Engineer: The target is a DUF1579 domain-containing protein from Sphingomonadales: MNDPLDLNGVWYGRYDSRVEPQDNSFIALIEELGGALSGTISEPDGDGGIRRATISGRRTGQALYFVKQYSGLWTHAVQYSGRVDGEGLVVSGTWNLDWLTGGFEMQREKFSEEELEEDFEVEVVEPINLI

The starting nanobody, numbered sequentially along its chain, is: QVQLVESGGGSVQAGGSLRLSCAASGSTSSLILMAWFRQAPGKGREGVAVILLIIRYRDAVKGRFTISQDNAKNTLYLQMNSLKPEDTAMYYCAAESFSTFSLGGTLSERLAYWGQGTQVTVSS

Analyst: All structures and binding outcomes here are computed predictions, not measurements.

Engineer: The first mutant changes the binder's phenylalanine 98 to leucine and phenylalanine 101 to lysine, both in CDR3. Phe98 covers a target patch of Ser25, Phe26, Ile27, Ser42, Glu43, Pro44 and Ile50, while Phe101 meets target Tyr12, Arg14 and Ser25. What happens?

Analyst: The predicted effect is strongly negative, and no reliable pose emerges. Losing two aromatic rings probably costs packing, though neither swap can be blamed alone. The starting sequence remains the working design.

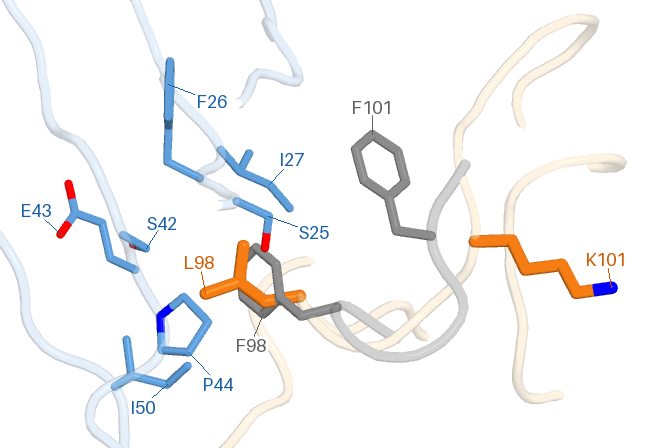
Phenylalanine 98 to leucine and phenylalanine 101 to lysine, with old side chains gray, new ones orange, and target residues including Phe26, Ile27 and Pro44 blue. Each close-up shows one of several predicted models, with close polar atoms joined by dashes; the description keeps to bonds found in a majority of the models.

Engineer: What about phenylalanine 98 to isoleucine with leucine 53 to arginine? Leu53, in CDR2, rests against target Ile27 and Leu29 and shares a backbone hydrogen bond with Val125.

Analyst: That is predicted to weaken binding greatly, leaving the new contacts uncertain. Isoleucine may cover the patch less well than a ring, or arginine may fit poorly between nonpolar neighbors.

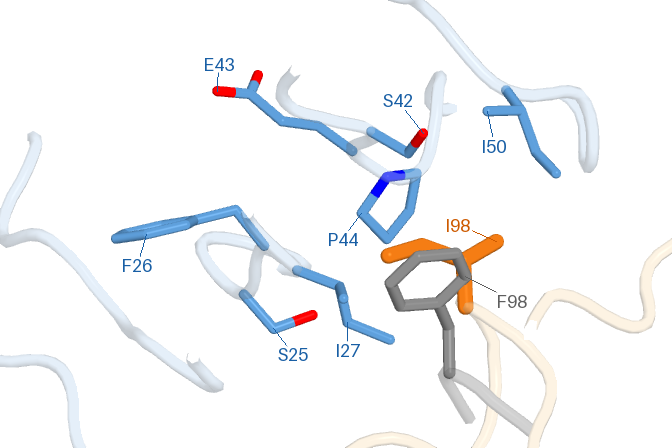
Phenylalanine 98 to isoleucine, beside target Phe26, Ile27 and Ile50.

Engineer: In CDR2, Leu52 touches target Val10, Tyr12 and Phe111, and Ile54 touches target Val10, Glu118 and Val122. How do leucine 52 to methionine and isoleucine 54 to histidine fare?

Analyst: They have a large negative predicted effect, with no dependable placement. The more polar histidine may be ill suited to the target's valines.

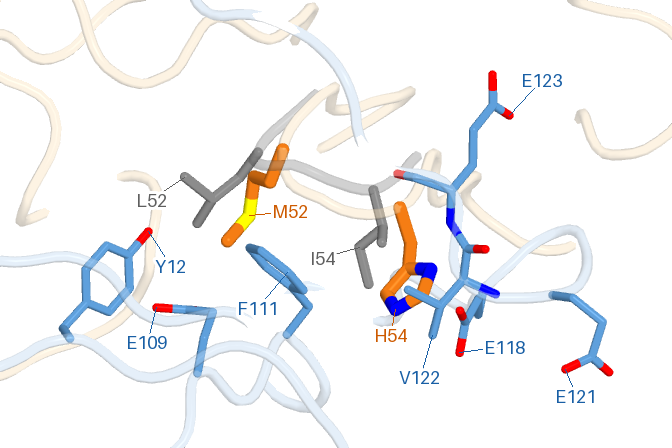
Leucine 52 to methionine and isoleucine 54 to histidine, overlaid on the earlier pose near target Tyr12, Phe111 and Val122.

Engineer: And leucine 52 to isoleucine with isoleucine 55 to methionine? The binder's Ile55 only grazes target Glu118 and Asp119.

Analyst: This mutant is predicted to weaken binding, and its pose is unresolved. Both swaps stay hydrophobic, so side-chain shape may matter here.

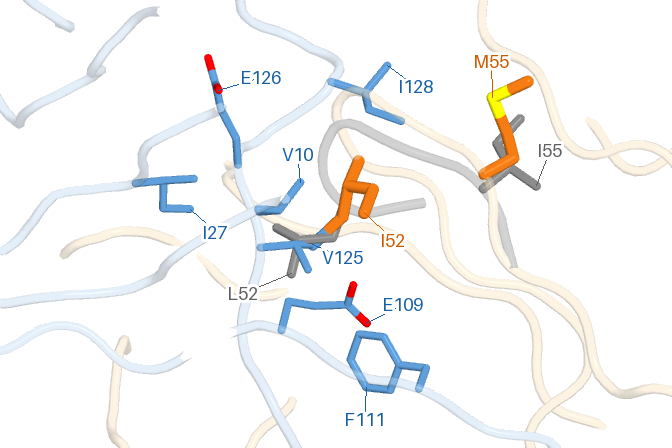
Leucine 52 to isoleucine and isoleucine 55 to methionine, with target Val10, Phe111 and Val125.

Engineer: In CDR3, Ser108 hydrogen-bonds through its backbone to target Glu114, and Arg110 forms a salt bridge with target Glu109. What of serine 108 to phenylalanine plus arginine 110 to threonine?

Analyst: The predicted effect is sharply negative, without a trustworthy pose. Threonine cannot make that salt bridge, and a bulky ring may crowd the acidic loop.

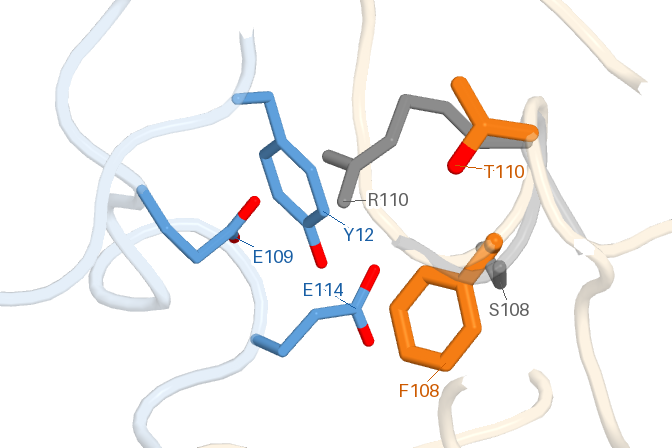
Serine 108 to phenylalanine and arginine 110 to threonine, overlaid on the earlier pose near target Tyr12, Glu109 and Glu114.

Engineer: Next come leucine 31 to isoleucine in CDR1 and aspartate 59 to arginine in CDR2. The leucine brushes target Pro127 and Ile128, and the aspartate just reaches target Glu115 and Glu117.

Analyst: The pair is predicted to strengthen binding and enters the working design. Ile31 stays peripheral, but Arg59 forms a salt bridge with target Glu117. The binder also gains a salt bridge from Arg56 to target Glu118 and a backbone hydrogen bond from Ile55 to target Asp119. A positive charge plausibly suits this acidic loop, though neither swap is isolated.

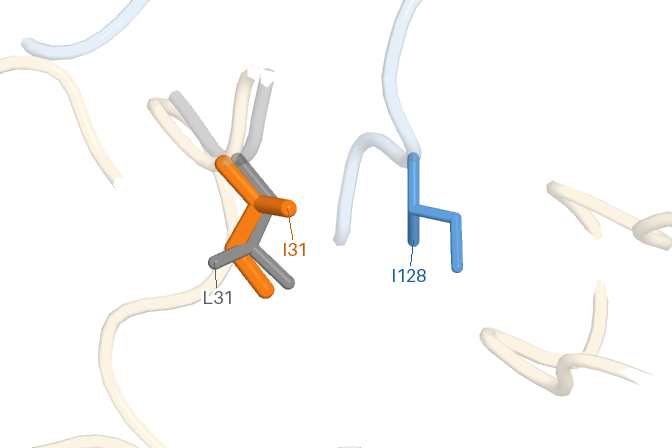
Leucine 31 to isoleucine, beside target Ile128.

Engineer: What follows from arginine 56 to methionine and phenylalanine 101 to serine? Besides its salt bridge, Arg56 lies against target Phe111, Leu116 and Glu117. Phe101 now touches target Tyr12, Ser25 and Ile27.

Analyst: The predicted effect is negative. Met56 finds target Phe111, Phe120 and Val122 but has no charge to pair, and Ser101 keeps only target Tyr12. Two hydrogen bonds to target Glu114 also disappear. Lost charge and lost ring surface could both contribute.

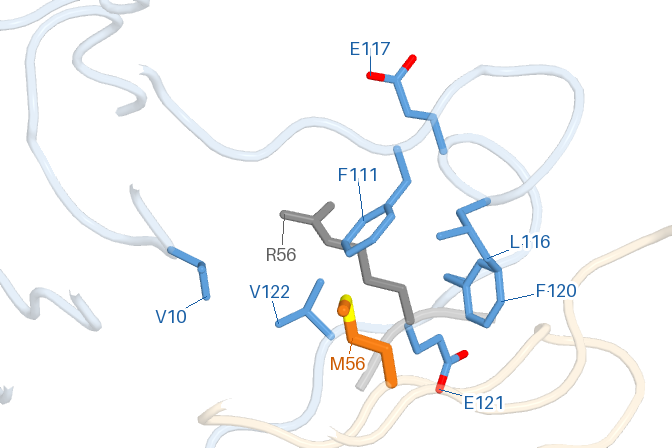
Arginine 56 to methionine, among target Phe111, Leu116, Phe120 and Val122.

Engineer: Consider leucine 53 to valine with isoleucine 54 to asparagine. Both old side chains meet target Leu29, the first also touching Ile27 and the second Val10 and Glu118.

Analyst: These swaps are predicted to weaken binding severely, and the binder's position becomes uncertain. Shortening one side chain and making the other polar probably erodes hydrophobic packing on the target's strands.

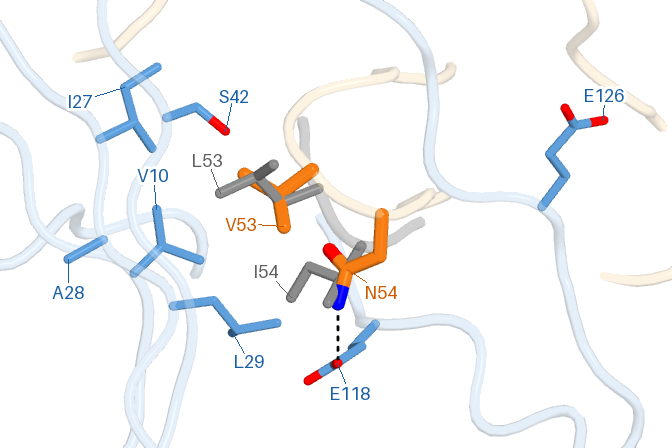
Leucine 53 to valine and isoleucine 54 to asparagine, near target Val10, Ile27 and Leu29.

Engineer: How about phenylalanine 98 to leucine with arginine 110 to lysine? Phe98 occupies its usual patch, and Arg110 engages both Glu109 and Tyr12 on the target.

Analyst: The predicted effect is heavily negative, with no credible pose to inspect. Keeping hydrophobicity and charge is apparently insufficient, so the flat ring, arginine's broader hydrogen bonding, or both may matter.

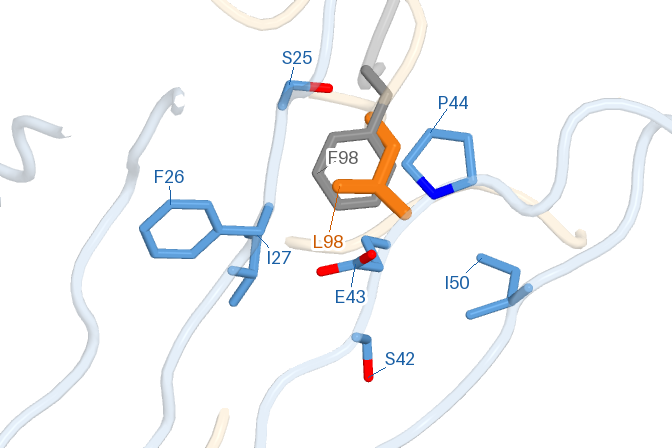
Phenylalanine 98 to leucine, with target Ser25, Ile27 and Pro44.

Engineer: In CDR1, Ser29 hydrogen-bonds to the backbone of target Gly48, while Leu33 hardly reaches target Tyr12. What do serine 29 to arginine and leucine 33 to asparagine do?

Analyst: Their predicted effect is positive, and both join the working design. Arg29 hydrogen-bonds to the target's Asp47 backbone and lies along Gly48, Gly49 and Ile131, while Asn33 remains marginal. Elsewhere, binder Arg56 gains a salt bridge to target Glu109, although CDR2 loses some packing. Arginine's reach may explain the gain, but Asn33 could help indirectly.

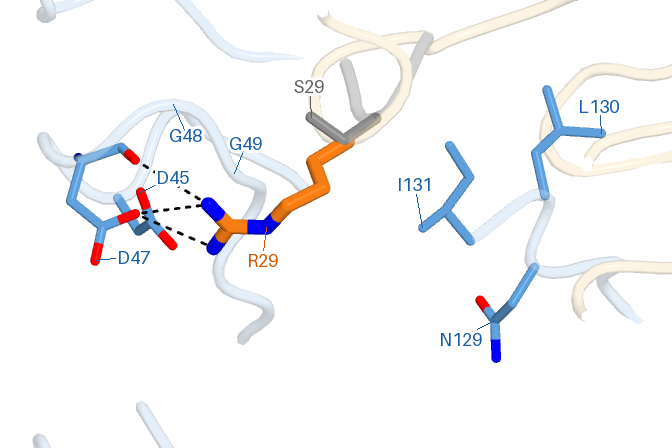
Serine 29 to arginine, near target Asp47, Gly48, Gly49 and Ile131.

Engineer: Now take leucine 53 to glutamate with phenylalanine 98 to leucine. Leu53 currently rests on target Leu29, and Phe98 still spans its patch.

Analyst: This combination is predicted to weaken binding. Glu53 retains target Leu29. Leu98 adds a backbone hydrogen bond to target Ser25 but no longer packs against it or Ser42. Reduced coverage is a plausible cause, though this mutant cannot separate the swaps.

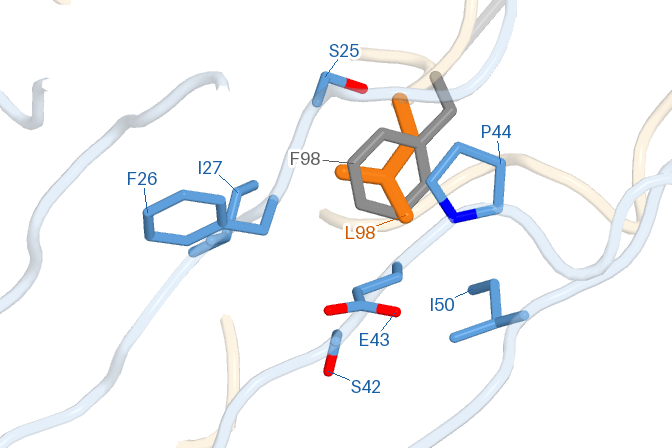
Phenylalanine 98 to leucine, beside target Ser25, Phe26 and Ser42.

Engineer: What about leucine 52 to arginine and isoleucine 54 to tryptophan? The leucine contacts target Val10 and Tyr12, the isoleucine target Val10 and Leu29.

Analyst: Here the predicted effect is negative. The new arginine pairs with target Glu109, and the tryptophan spreads across target Gly9, Leu29, Ile30, Glu31 and Val122. Those gains don't explain the result, though contacts lost elsewhere, with target Leu130 and Lys110, hint that the larger residues shift the binder.

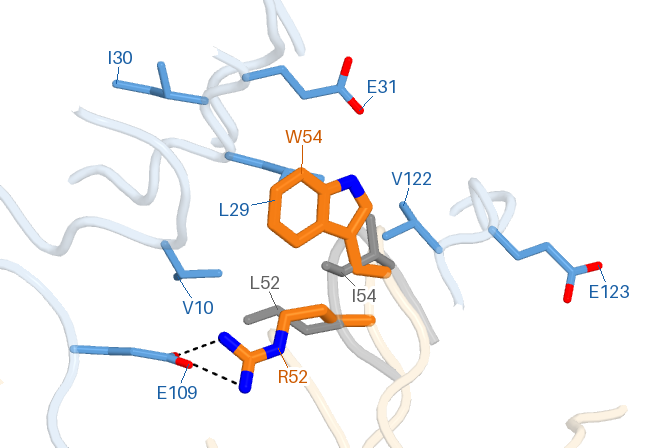
Leucine 52 to arginine and isoleucine 54 to tryptophan, with target Val10, Leu29 and Glu109.

Engineer: Suppose two positions revert, arginine 29 to serine and arginine 59 to aspartate. Arg29 lies along the target's Asp47 loop, and Arg59 now pairs with target Asp119.

Analyst: Reverting is predicted to weaken binding. Ser29 makes only a hydrogen bond to the target's Gly48 backbone. Asp59 bonds through its backbone to target Glu117 but brings like charges together. Lost packing and repulsion may each play a part.

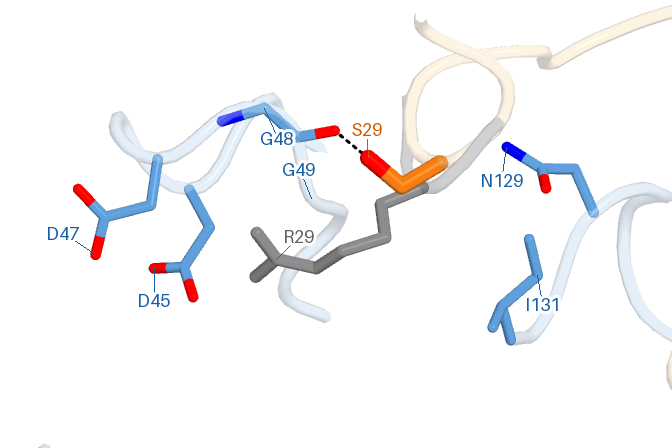
Arginine 29 to serine, near target Asp47, Gly48 and Ile131.

Engineer: And threonine 28 to valine with arginine 110 to serine? Thr28 skims target Ile131, while Arg110 holds target Tyr12, Glu109 and the Lys110 backbone.

Analyst: A negative effect is predicted. Val28 has no stable contact, Ser110 scarcely reaches target Tyr12, and three hydrogen bonds to target Glu115 vanish. Losing arginine's network seems the likelier cause.

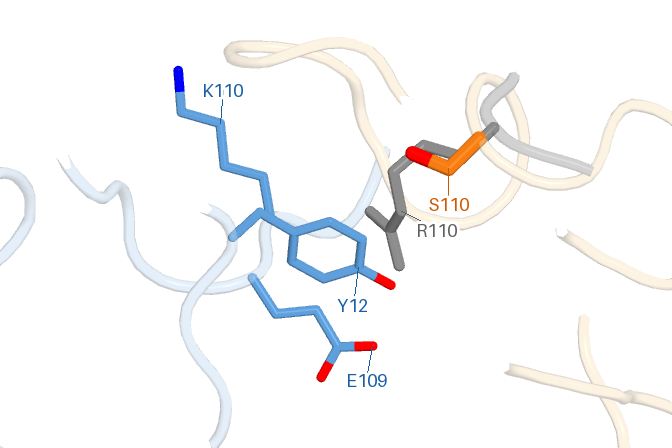
Arginine 110 to serine, with target Tyr12, Glu109 and Lys110.

Engineer: Another mutant combines asparagine 33 to arginine with arginine 59 to aspartate. Asn33 sits at the edge of target Tyr12, and Arg59 has its bridge to target Asp119. How does it compare?

Analyst: The predicted effect is roughly neutral, so the working design stays. Arg33 hydrogen-bonds to target Tyr12, touches Ile27 and pairs with Glu109, while Asp59 again sits near the like charge of target Glu117. A gain and a loss may be cancelling.

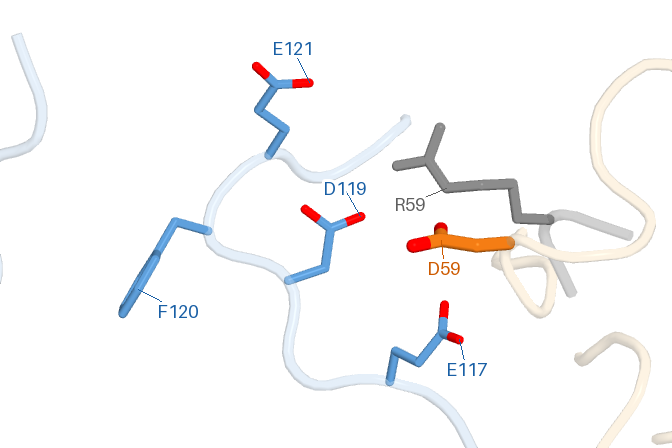
Arginine 59 to aspartate, beside target Glu117 and Asp119.

Engineer: In CDR3, Glu96 hydrogen-bonds to target Tyr12, and Leu103 covers target Tyr12, Gly13 and Arg14. What about glutamate 96 to arginine and leucine 103 to proline?

Analyst: Together they are predicted to weaken binding drastically, with no reliable pose. The charge reversal could disrupt bonding around the tyrosine, and proline could distort the loop.

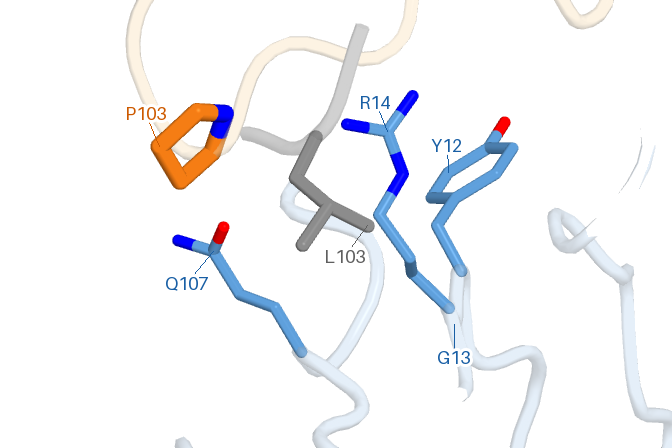
Leucine 103 to proline, near target Tyr12, Gly13 and Arg14.

Engineer: What if the swap there is leucine 103 to glutamine, alongside leucine 52 to methionine? Binder Leu52 still touches target Val10 and Tyr12.

Analyst: Predicted binding is essentially unchanged, and neither swap is kept. Met52 retains only target Val10. Gln103 hydrogen-bonds to the target's Tyr12 backbone and contacts Tyr12, Gly13 and Gln107, suggesting that this site accepts a polar side chain that preserves packing.

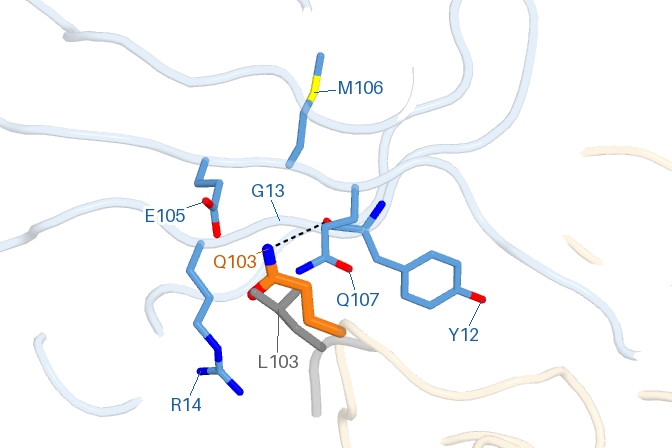
Leucine 103 to glutamine, with target Tyr12, Gly13 and Gln107.

Engineer: How do serine 30 to glycine and leucine 53 to glutamate fare? Ser30 shares a backbone hydrogen bond with target Gly48, and Leu53 leans on target Leu29.

Analyst: They are predicted to strengthen binding, and this mutant becomes the working design. Gly30 keeps the backbone bond, while Glu53 keeps target Leu29 and adds a salt bridge to target Arg52. Binder Thr28 and Asn71 gain contacts with the target's tail. The bridge may help, as may glycine's flexibility. Glu53 made no such bridge when paired with Leu98, so its value probably depends on context.

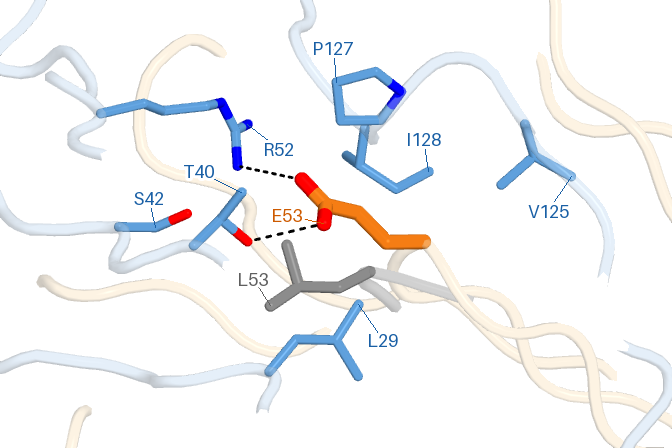
Leucine 53 to glutamate, near target Leu29, Thr40 and Arg52.

Engineer: Which design is best overall?

Analyst: It is this working design, carrying Arg29, Gly30, Ile31, Asn33, Glu53 and Arg59: QVQLVESGGGSVQAGGSLRLSCAASGSTRGIINMAWFRQAPGKGREGVAVILEIIRYRRAVKGRFTISQDNAKNTLYLQMNSLKPEDTAMYYCAAESFSTFSLGGTLSERLAYWGQGTQVTVSS

Relative to the start, its swaps are predicted to strengthen binding greatly, with moderate confidence in the modelled interface.

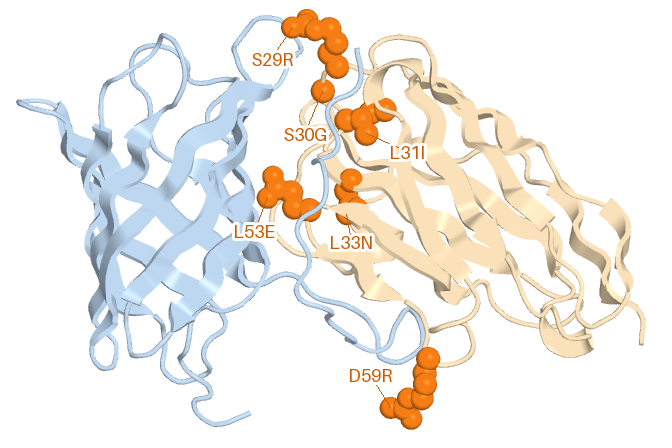
The whole final complex, with the target pale blue, the binder pale orange and side chains that differ from the start as orange spheres.

Engineer: What does this target want from a binder?

Analyst: The swaps all come in pairs, so individual preferences are inferences. In CDR3, the predictions favor phenylalanine at 98 over the target's Ile27 and Pro44 patch, since every mutant replacing it does worse. They also favor Glu96 and aromatic Phe101 around target Tyr12, with Arg110 linking that tyrosine to target Glu109. Binder position 103 appears to accept leucine or glutamine.

In CDR2, they favor medium-sized hydrophobic residues at 52 and 54 against target Val10 and Leu29, and arginines at 56 and 59 facing the long acidic loop. Glutamate fits at 53 when it reaches target Arg52. In CDR1, they favor a long arginine at 29 and a backbone bond from position 30 to target Gly48.

The predictions argue against shrinking the CDR3 aromatics, replacing Arg110 even with lysine, putting polar or bulky residues at 54, or combining Arg96 with Pro103. Added contacts do not ensure better predicted binding, particularly when others are lost elsewhere.